The starting design is an antibody Fv against a toxin from Rhodopseudomonas.

Target sequence: MAHNRRISPKARVDLDAIWSFIAADSEKAADAMIEQITAAFAMLTDNPNAGRLRPEISAAVRSFPVKRYLIFYVAEASGIKIIRVLHGRQDRSRQDLAP

Starting design: VH: EVQLVESGGGLVKPGGSLRLSCAASGFTFSKYAMHWVRQTPEKRLEWVATISSDGSTTYFPDSVKGRFTISRDNAKNSLYLQMNSLRAEDTAVYYCARRKYGSGRFSPAILDVWGQGTTVTVSS VL: DIVMTQTPLSLSVTPGQPASISCKSSQRVLDFLGSSNLNWYLQKPGQSPQLLIYYASVRFSGVPDRFSGSGSGTDFTLKISRVEAEDVGVYYCMQSSRTSLTFGGGTKVEIK

The two are predicted to dock like this:
């Protein structure tokens, strides 16, 4: 049942920023990083509880690390919703993490 | 409140030129990519131009490429469309539209705010 | 360019009854993230277009839940569960999975 994946518009902007930052040095490396992140999306769709609960952010939000980035998502009845993809050192109290 | 107001439309002869303006208010204009979209007398909607938030990247369909240019002045919250070598088929209502999210490779166009339009009529 | 074909061209609906609008694309409307980059817009009489649906099925803020979008690949549908007088106008689909943006030809919805 849990096989759908939705990627929020803000998460898409996050991916644009990650790609652009890395692509300043190497487009090949930027593509590879995005592929690792999207591979994690696929894994989380099949394993929605793999990420750690983040109750300090919201009751339903989980996070999962990929290299220096954190994927923030919520489990849904039919899959997951990717909320944000942020650098692990960012102050998340200032970020919009609403599902 | 978020607003886009187009101006500069009018009657022009084939081969003529016209410059459209779009005044933006109620949001941080420099954060948004912008589009021009026109509506023909047959009510078809046609994309005309795209400009990135900093103005560095522009896109056009083949039907207007080389004849139209798009520009912006972020200090004046203004978007422009310069139309040269106008043809009868360019007759339309021209809308400016805001792209809600990013304009990068992972963010599709979602046009959340449209102006009221300005009419361009190209006839002899 | 991706050609977007809407059917029907016009639709007369008794108030309170459902309506369904089809949008078919000449090529798949998917990005590499697996999302259908298909929007629906409504242009009410005398007004400019307004956004209803994006990603084929996500309602834009403030859009009533009687509007729903579905479909993937090349076949997309907008449904209005109970048509109201304020829903009159021309509905357009638009794809943005390429650099170019292309609109469907429009479907006029009227109350009879």
């Amino acid at each position: 049942m849990a096989h759908n994946r939705r990627i929020s518009p803000k998460a898409r902007v996050d991916l644009d920023a990650i790609w652009s930052f890395i692509a300043a040095d190497s487009e090949k490396a930027a593509d590879a990083m995005i592929e690792q992140i999207t591979a994690a999306f696929a894994m989380l769709t099949d394993n929605p509880n793999a990420g750690r609960l983040r109750p300090e952010i919201s009751a339903a939000v989980r996070s999962f690390p990929v290299k220096r980035y954190l994927i923030f998502y919520v489990a849904e009845a039919s899959g997951i919703k990717i909320i944000r993809v942020l650098h692990g050192r960012q102050d998340r109290s200032r970020q919009d993490l609403a599902p | 409140e978020v607003q886009l107001v187009e101006s500069g439309g009018g009657l022009v002869k084939p081969g003529g030129s016209l410059r459209l303006s779009c005044a933006a208010s109620g949001f941080t204009f420099s954060k948004y990519a912008m589009h021009w979209v026109r509506q023909t007398p047959e009510k078809r909607l046609e994309w005309v131009a795209t400009i990135s938030s900093d103005g560095s990247t522009t896109y056009f369909p083949d039907s207007v490429k080389g004849r139209f240019t798009i520009s912006r002045d972020n200090a004046k919250n203004s978007l422009y469309l310069q139309m040269n070598s106008l043809r009868a088929e360019d007759t339309a209502v021209y809308y400016c539209a805001r792209r809600k999210y990013g304009s990068g490779r992972f963010s599709p166009a979602i046009l959340d705010v449209w102006g009221q339009g300005t009419t361009v009529t190209v006839s002899s | 360019d991706i050609v977007m074909t809407q059917t029907p061209l016009s639709l007369s609906v008794t108030p309170g009854q459902p309506a369904s609008i089809s949008c078919k694309s000449s090529q798949r409307v998917l990005d590499f993230l697996g999302s259908s980059n298909l929007n629906w817009y409504l242009q009410k009489p005398g007004q400019s277009p307004q956004l209803l649906i994006y990603y084929a099925s996500v309602r834009f803020s403030g859009v009533p839940d009687r509007f729903s979008g579905s479909g993937s690949g090349t076949d997309f549908t907008l449904k209005i569960s109970r048509v109201e007088a304020e829903d009159v106008g021309v509905y357009y689909c638009m794809q943005s999975s390429r650099t170019s943006l292309t609109f469907g030809g429009g479907t006029k919805v009227e109350i009879k």

Numbering runs sequentially along each chain. Every structure and outcome here is computed, not measured.

The light chain surrounds target Arg12, with a salt bridge from its Asp31 and hydrogen bonds from its Ser35 and Tyr55. Light-chain Phe32 and Leu33 add nonpolar contacts. Heavy-chain Phe106, in CDR-H3, lies against target Leu15, Asp16, Trp19 and Ile34. This design is the first template, the running best on which substitutions are made.

## Design 1

Heavy-chain Ser107Gly with light-chain Leu33Ile and Tyr55Trp ranks far lower. The original residues hydrogen-bond to target Asp16 and Arg12 and touch Ile7 and Leu15. No reliable pose emerges, so the cause stays unclear.

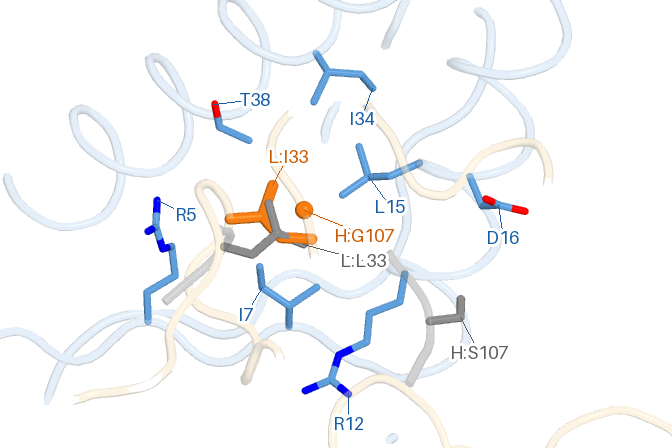
Light-chain Leu33Ile and heavy-chain Ser107Gly near target Ile7, Arg12 and Asp16, with old side chains gray, new ones orange and target residues blue. Only one of the repeated predictions is pictured each time, with dashes for its possible hydrogen bonds; the text follows the consensus of the predictions, so the two can differ.

## Design 2

Light-chain Phe32Asn and Tyr55Leu rank level with the template, which stays. Leu55 touches target Arg12 without hydrogen-bonding to it, and position 32 trades target Ile34 for a backbone hydrogen bond with Arg5. The pose shifts, and a new salt bridge from heavy-chain Arg105 to target Glu35 may help offset the losses.

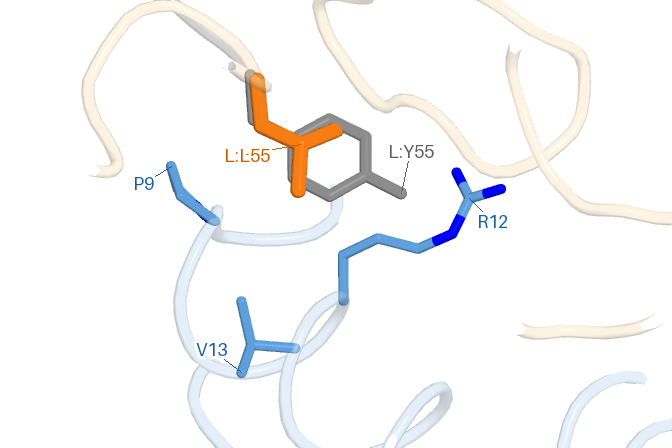
Light-chain Tyr55Leu beside target Pro9, Arg12 and Val13, with the old binder overlaid on the new pose.

## Design 3

With heavy-chain Gly104Ser and light-chain Ser35Ala and Arg98Glu, the design ranks far higher. Ser104 meets target Trp19, Ala35 rests against target Arg12 instead of hydrogen-bonding to it, and position 98 still makes no lasting contact.

The pose shifts: heavy-chain Tyr101 moves from target Pro9 to Asp16, and heavy-chain Arg105 leaves target Asp16 and Trp19 for a salt bridge with Glu35. The new seating may explain the gain, though no substitution is isolated. All three enter the template.

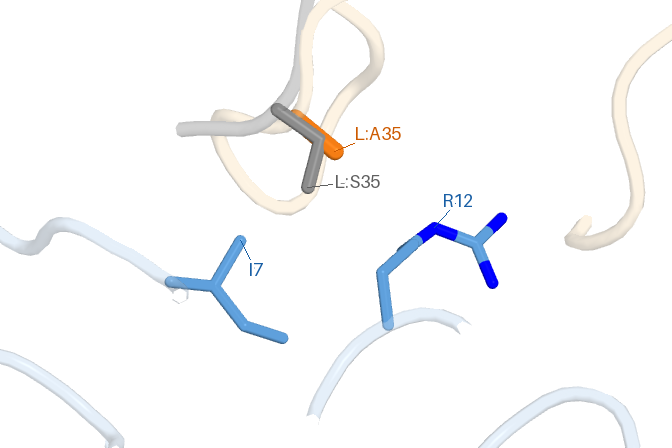
Light-chain Ser35Ala beside target Ile7 and Arg12, with the old binder overlaid on the new pose.

## Design 4

Heavy-chain Tyr101Val and Ser103Lys rank lower. Val101 still touches target Asp16, and Lys103, like serine, only grazes target Trp19 and Glu27. The contacts do not explain the drop.

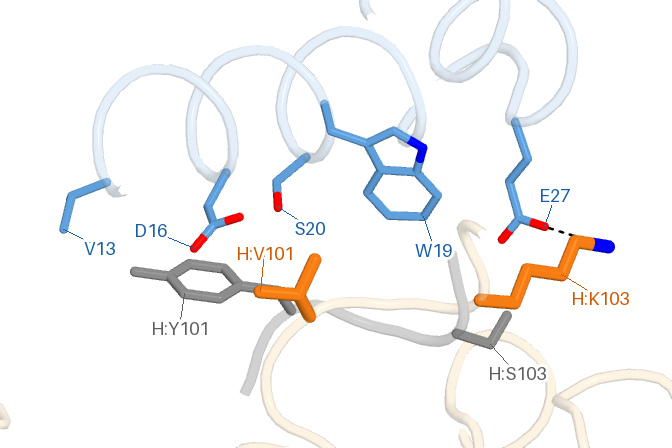
Heavy-chain Tyr101Val and Ser103Lys near target Asp16, Trp19 and Glu27.

## Design 5

Combining heavy-chain Pro108Gln with light-chain Leu33Thr and Tyr55Gln ranks far lower and leaves the pose uncertain. In the template, Leu33 covers target Ile7, Arg12 and Thr38, while Tyr55 hydrogen-bonds to target Arg12 and Asp16. Smaller polar replacements may fill these sites poorly, and losing proline may loosen CDR-H3.

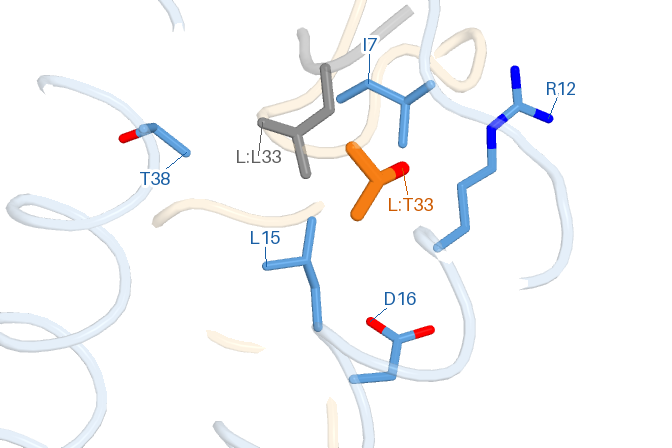
Light-chain Leu33Thr near target Ile7, Arg12 and Thr38.

## Design 6

Heavy-chain Arg105Leu and Ser107Tyr plus light-chain Tyr55Glu rank far lower, with no dependable pose. Leucine cannot keep the salt bridge to target Glu35, and glutamate would put negative charge near target Asp16. Either could contribute.

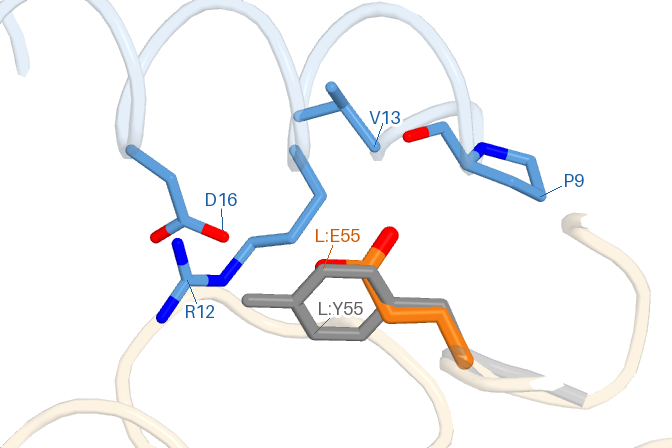
Light-chain Tyr55Glu near target Arg12 and Asp16, overlaid on the template's pose.

## Design 7

Heavy-chain Tyr101Val with light-chain Tyr55Phe ranks about the same and is not kept. Val101 holds its contact with target Asp16. Phe55 loses both hydrogen bonds but stays against target Arg12 and Val13, suggesting that the ring matters more than the hydroxyl. Valine's apparent tolerance also points to heavy-chain Ser103Lys as the likelier cost in design 4.

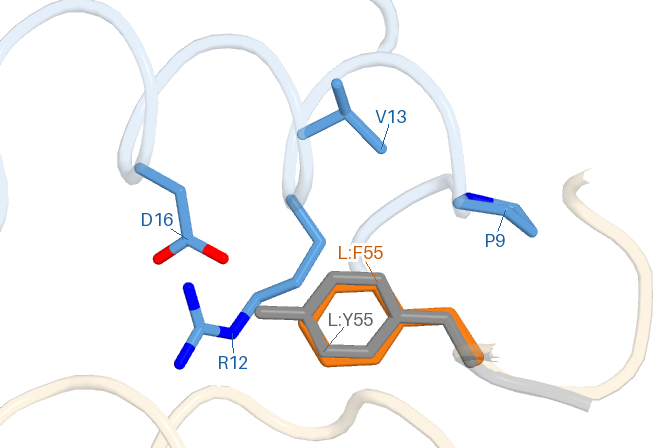
Light-chain Tyr55Phe beside target Arg12, Val13 and Asp16.

## Design 8

Pairing heavy-chain Phe106Thr with light-chain Tyr55Leu ranks lower. Thr106 keeps the backbone hydrogen bond to target Arg12 and contact with Ile34, but no longer reaches target Asp31 or Glu35. Leu55 retains only its packing against Arg12, and light-chain Val58 loses target Pro9. Removing two rings probably leaves too little surface covered.

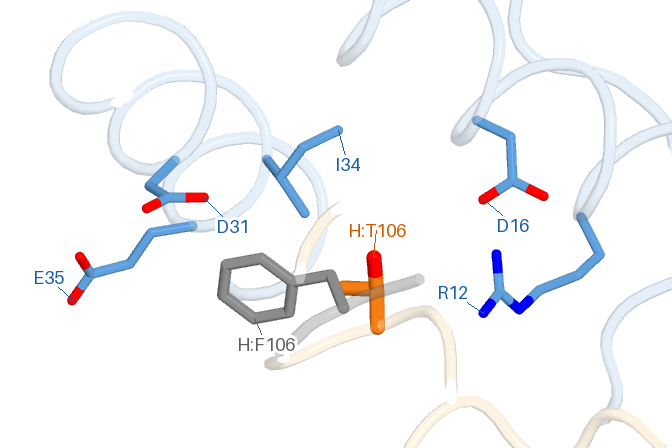
Heavy-chain Phe106Thr near target Asp31, Ile34 and Glu35.

## Design 9

Light-chain Tyr55Arg and Val58Phe rank far lower, and the binder cannot be placed confidently. Arginine may be repelled by target Arg12, while phenylalanine may crowd valine's site on target Pro9 and Val13.

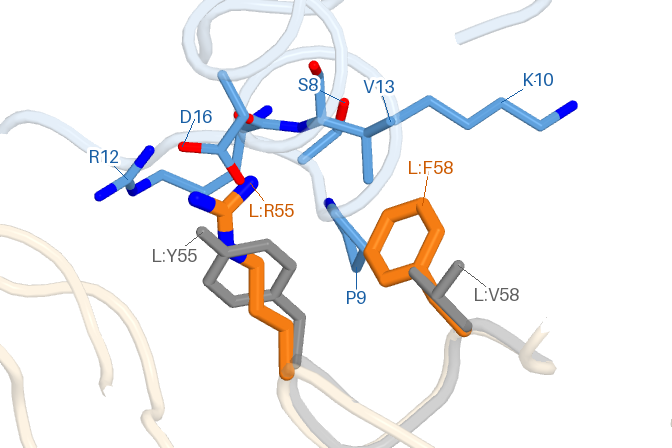
Light-chain Tyr55Arg and Val58Phe near target Pro9, Arg12 and Val13, overlaid on the template's pose.

## Design 10

The design carrying heavy-chain Phe106Trp and light-chain Ala35Tyr and Val58Trp ranks far lower. Trp106 adds contact with target Trp19 and a hydrogen bond to target Asp31, Tyr35 hydrogen-bonds to the target backbone at Ile7 and Ser8, and Trp58 keeps valine's partners.

However, light-chain Tyr55 loses packing against target Val13 and Asp16, and heavy-chain Asp54 approaches the similarly charged target Glu27. The added bulk may disturb more than its new contacts repay.

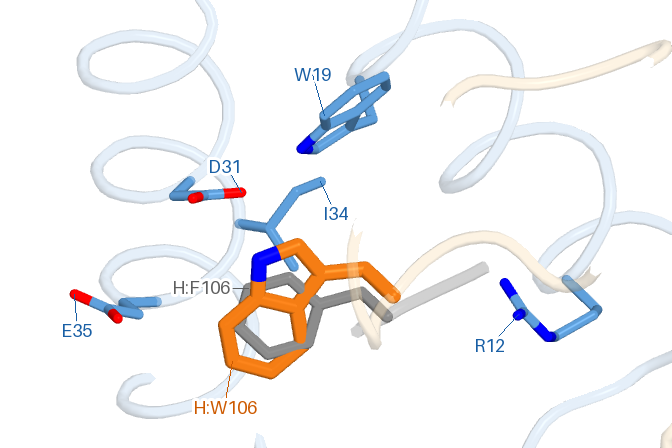
Heavy-chain Phe106Trp among target Trp19, Asp31, Ile34 and Glu35.

## Design 11

Heavy-chain Ser104Gly and Arg105Pro with light-chain Ala56Val rank lower. Gly104 hardly reaches target Trp19, and Pro105 touches target Asp31 but gives up the Glu35 salt bridge. Position 56 makes no stable contact either way, so the heavy-chain losses are the likelier cause.

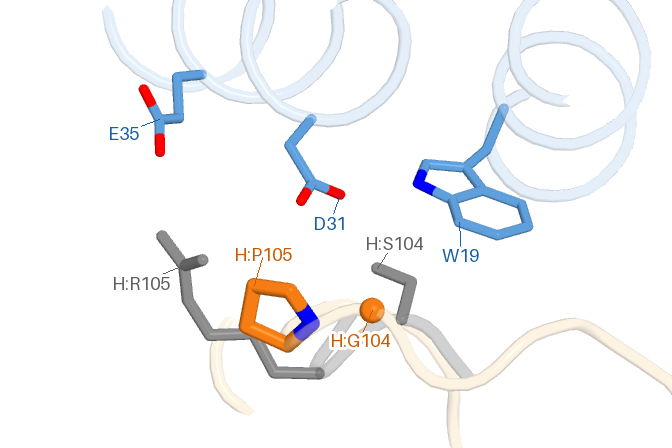
Heavy-chain Arg105Pro and Ser104Gly near target Trp19, Asp31 and Glu35.

## Design 12

Together, heavy-chain Phe106His and light-chain Tyr55Phe rank lower. Like threonine, His106 holds target Arg12 and Ile34 but loses target Asp31 and Glu35. Phe55 makes the contacts tolerated in design 7, which implicates the smaller, more polar histidine.

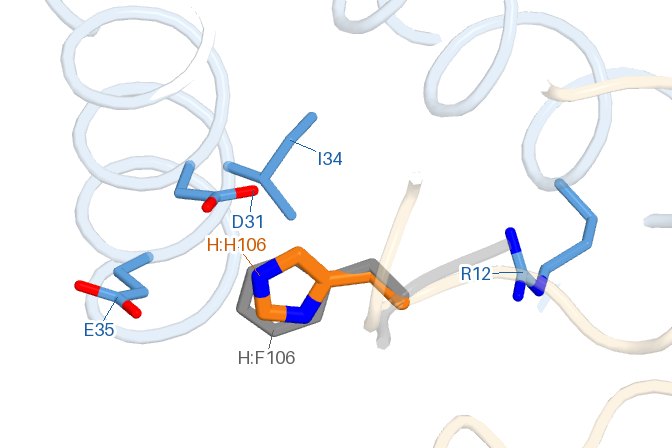
Heavy-chain Phe106His near target Arg12, Asp31, Ile34 and Glu35.

## Design 13

Light-chain Asp31Tyr and Tyr55Asp rank far lower, without a trustworthy pose. Target Arg12 is deprived of both its existing salt-bridge partner and its neighboring ring, which plausibly unsettles the interface.

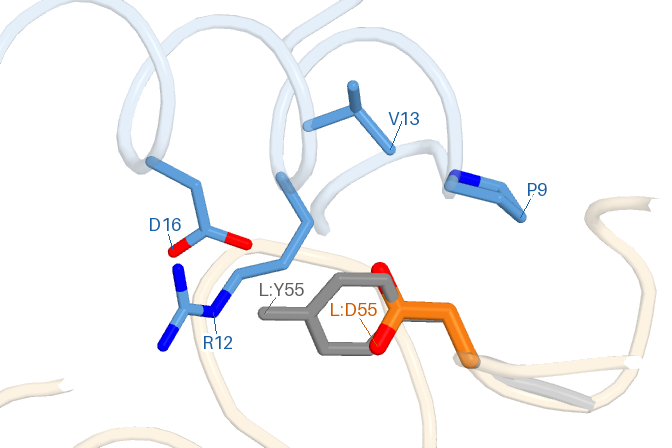
Light-chain Tyr55Asp near target Arg12 and Asp16, overlaid on the template's pose.

## Design 14

With heavy-chain Tyr101Phe and Ser103Met and light-chain Tyr55Leu, the design ranks far lower. Phe101 gains target Val13 and Met103 settles against target Trp19. Leu55 reaches target Pro9 but forfeits both hydrogen bonds, and neither it nor light-chain Val58 holds Val13. Heavy-chain Asp54 again nears target Glu27, so repulsion may compound the looser light-chain fit.

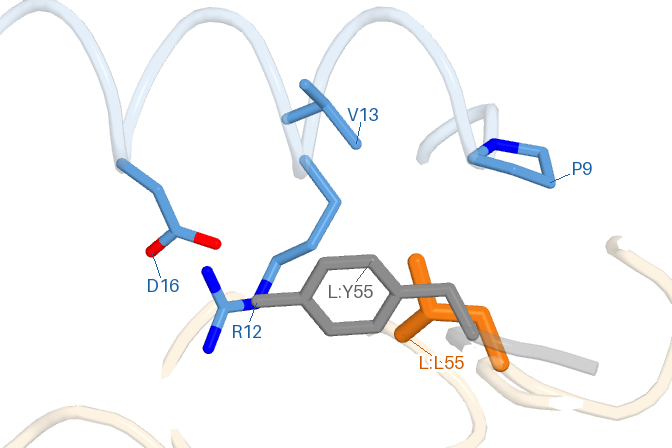
Light-chain Tyr55Leu beside target Pro9, Arg12, Val13 and Asp16.

## Design 15

Heavy-chain Ser103Tyr and Pro108Leu plus light-chain Tyr55Glu rank far lower. Glu55 forms a salt bridge with target Arg12, and Tyr103 lies against target Leu15, Asp16 and Ile34. The pose shifts, costing heavy-chain Arg105 its salt bridge and heavy-chain Phe106 its links to target Arg12 and Asp31. These losses appear to outweigh the additions.

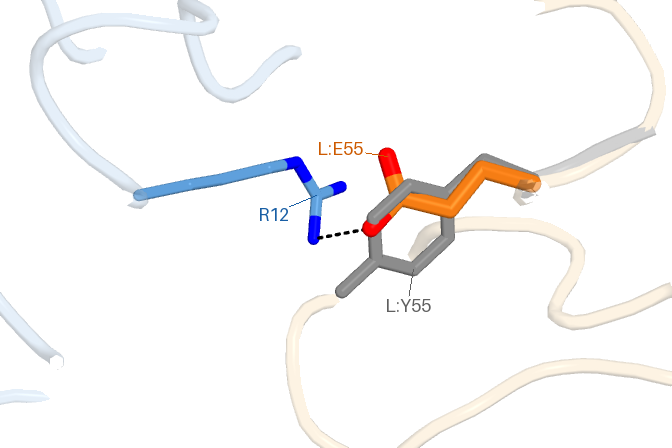
Light-chain Tyr55Glu beside target Arg12, with the old binder overlaid on the new pose.

## Design 16

Heavy-chain Ser103Leu and Ser107Arg with light-chain Asp31Pro rank far lower, and the pose is unresolved. Removing the acid that pairs with target Arg12 while adding positive charge nearby is a plausible cause.

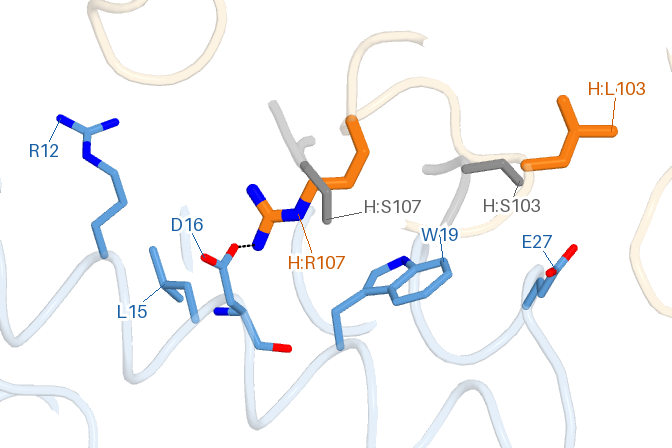
Heavy-chain Ser107Arg and Ser103Leu near target Arg12, Asp16, Trp19 and Glu27.

## Design 17

Light-chain Phe32Ser and Ser100Pro rank higher, and both join the template. Position 32 exchanges contact with target Thr38 for a backbone hydrogen bond with Arg5. Pro100, like serine before it, has no persistent target contact, but may stiffen CDR-L3. Their contributions cannot be separated.

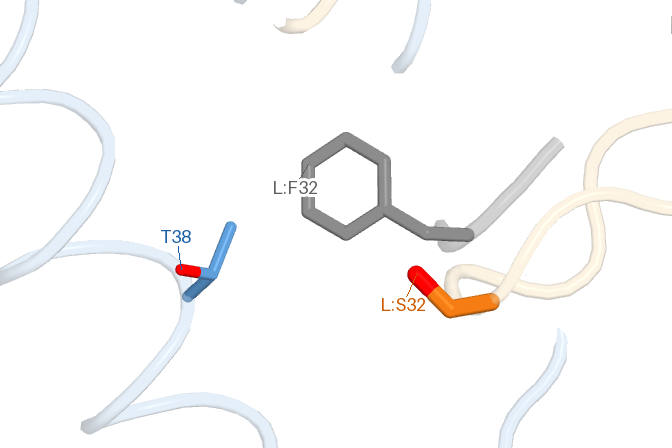
Light-chain Phe32Ser near target Thr38.

## Design 18

Light-chain Ser36Glu, Asn37Ile and Ala56Val leave the rank essentially unchanged and are not kept. None of these positions steadily touches the target, before or after. Changes elsewhere may cancel: light-chain Tyr55 gains target Pro9, for example, while heavy-chain Ser107 loses a hydrogen bond to target Asp16.

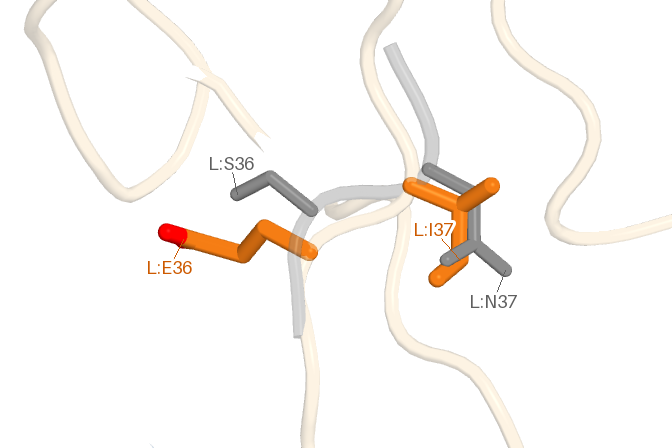
Light-chain Ser36Glu and Asn37Ile, with no target residue close enough to draw.

## The final template

Design 17 is the best overall and ranks far higher than the start, with a confidently predicted interface. It carries heavy-chain Gly104Ser and light-chain Phe32Ser, Ser35Ala, Arg98Glu and Ser100Pro.

Final design: VH: EVQLVESGGGLVKPGGSLRLSCAASGFTFSKYAMHWVRQTPEKRLEWVATISSDGSTTYFPDSVKGRFTISRDNAKNSLYLQMNSLRAEDTAVYYCARRKYGSSRFSPAILDVWGQGTTVTVSS VL: DIVMTQTPLSLSVTPGQPASISCKSSQRVLDSLGASNLNWYLQKPGQSPQLLIYYASVRFSGVPDRFSGSGSGTDFTLKISRVEAEDVGVYYCMQSSETPLTFGGGTKVEIK

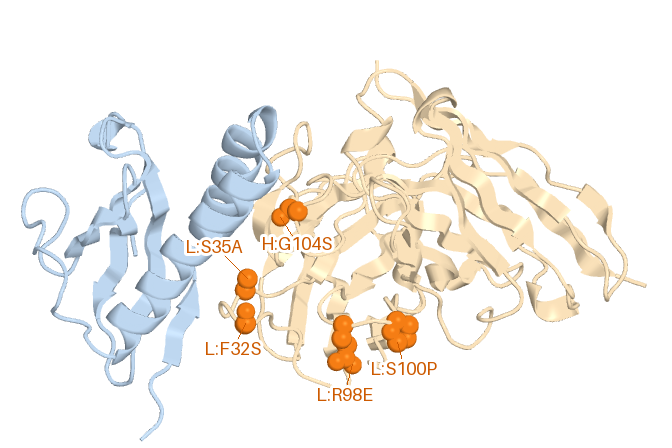
The whole final complex, with the target pale blue, the binder pale orange and side chains that differ from the start as orange spheres.

## What the target wants

The predictions favor enclosing target Arg12 with an acid at light-chain 31, leucine at 33, a small residue at 35 and tyrosine at 55, where phenylalanine also seems tolerated. Compact light-chain Val58 covers target Pro9 and Val13, and small, polar light-chain Ser32 reaches target Arg5.

On the heavy chain, they favor phenylalanine at 106 across target Asp31, Ile34 and Glu35, arginine at 105 pairing with those two acids, and serines at 103, 104 and 107 beside target Glu27, Trp19 and Asp16, respectively.

They disfavor charge at light-chain 55, loss of light-chain Asp31, bulk at light-chain 58 or heavy-chain 103, and smaller polar residues at heavy-chain 106. Each preference is inferred from combined substitutions. Larger side chains that add contacts while displacing these core interactions go with weaker predicted binding.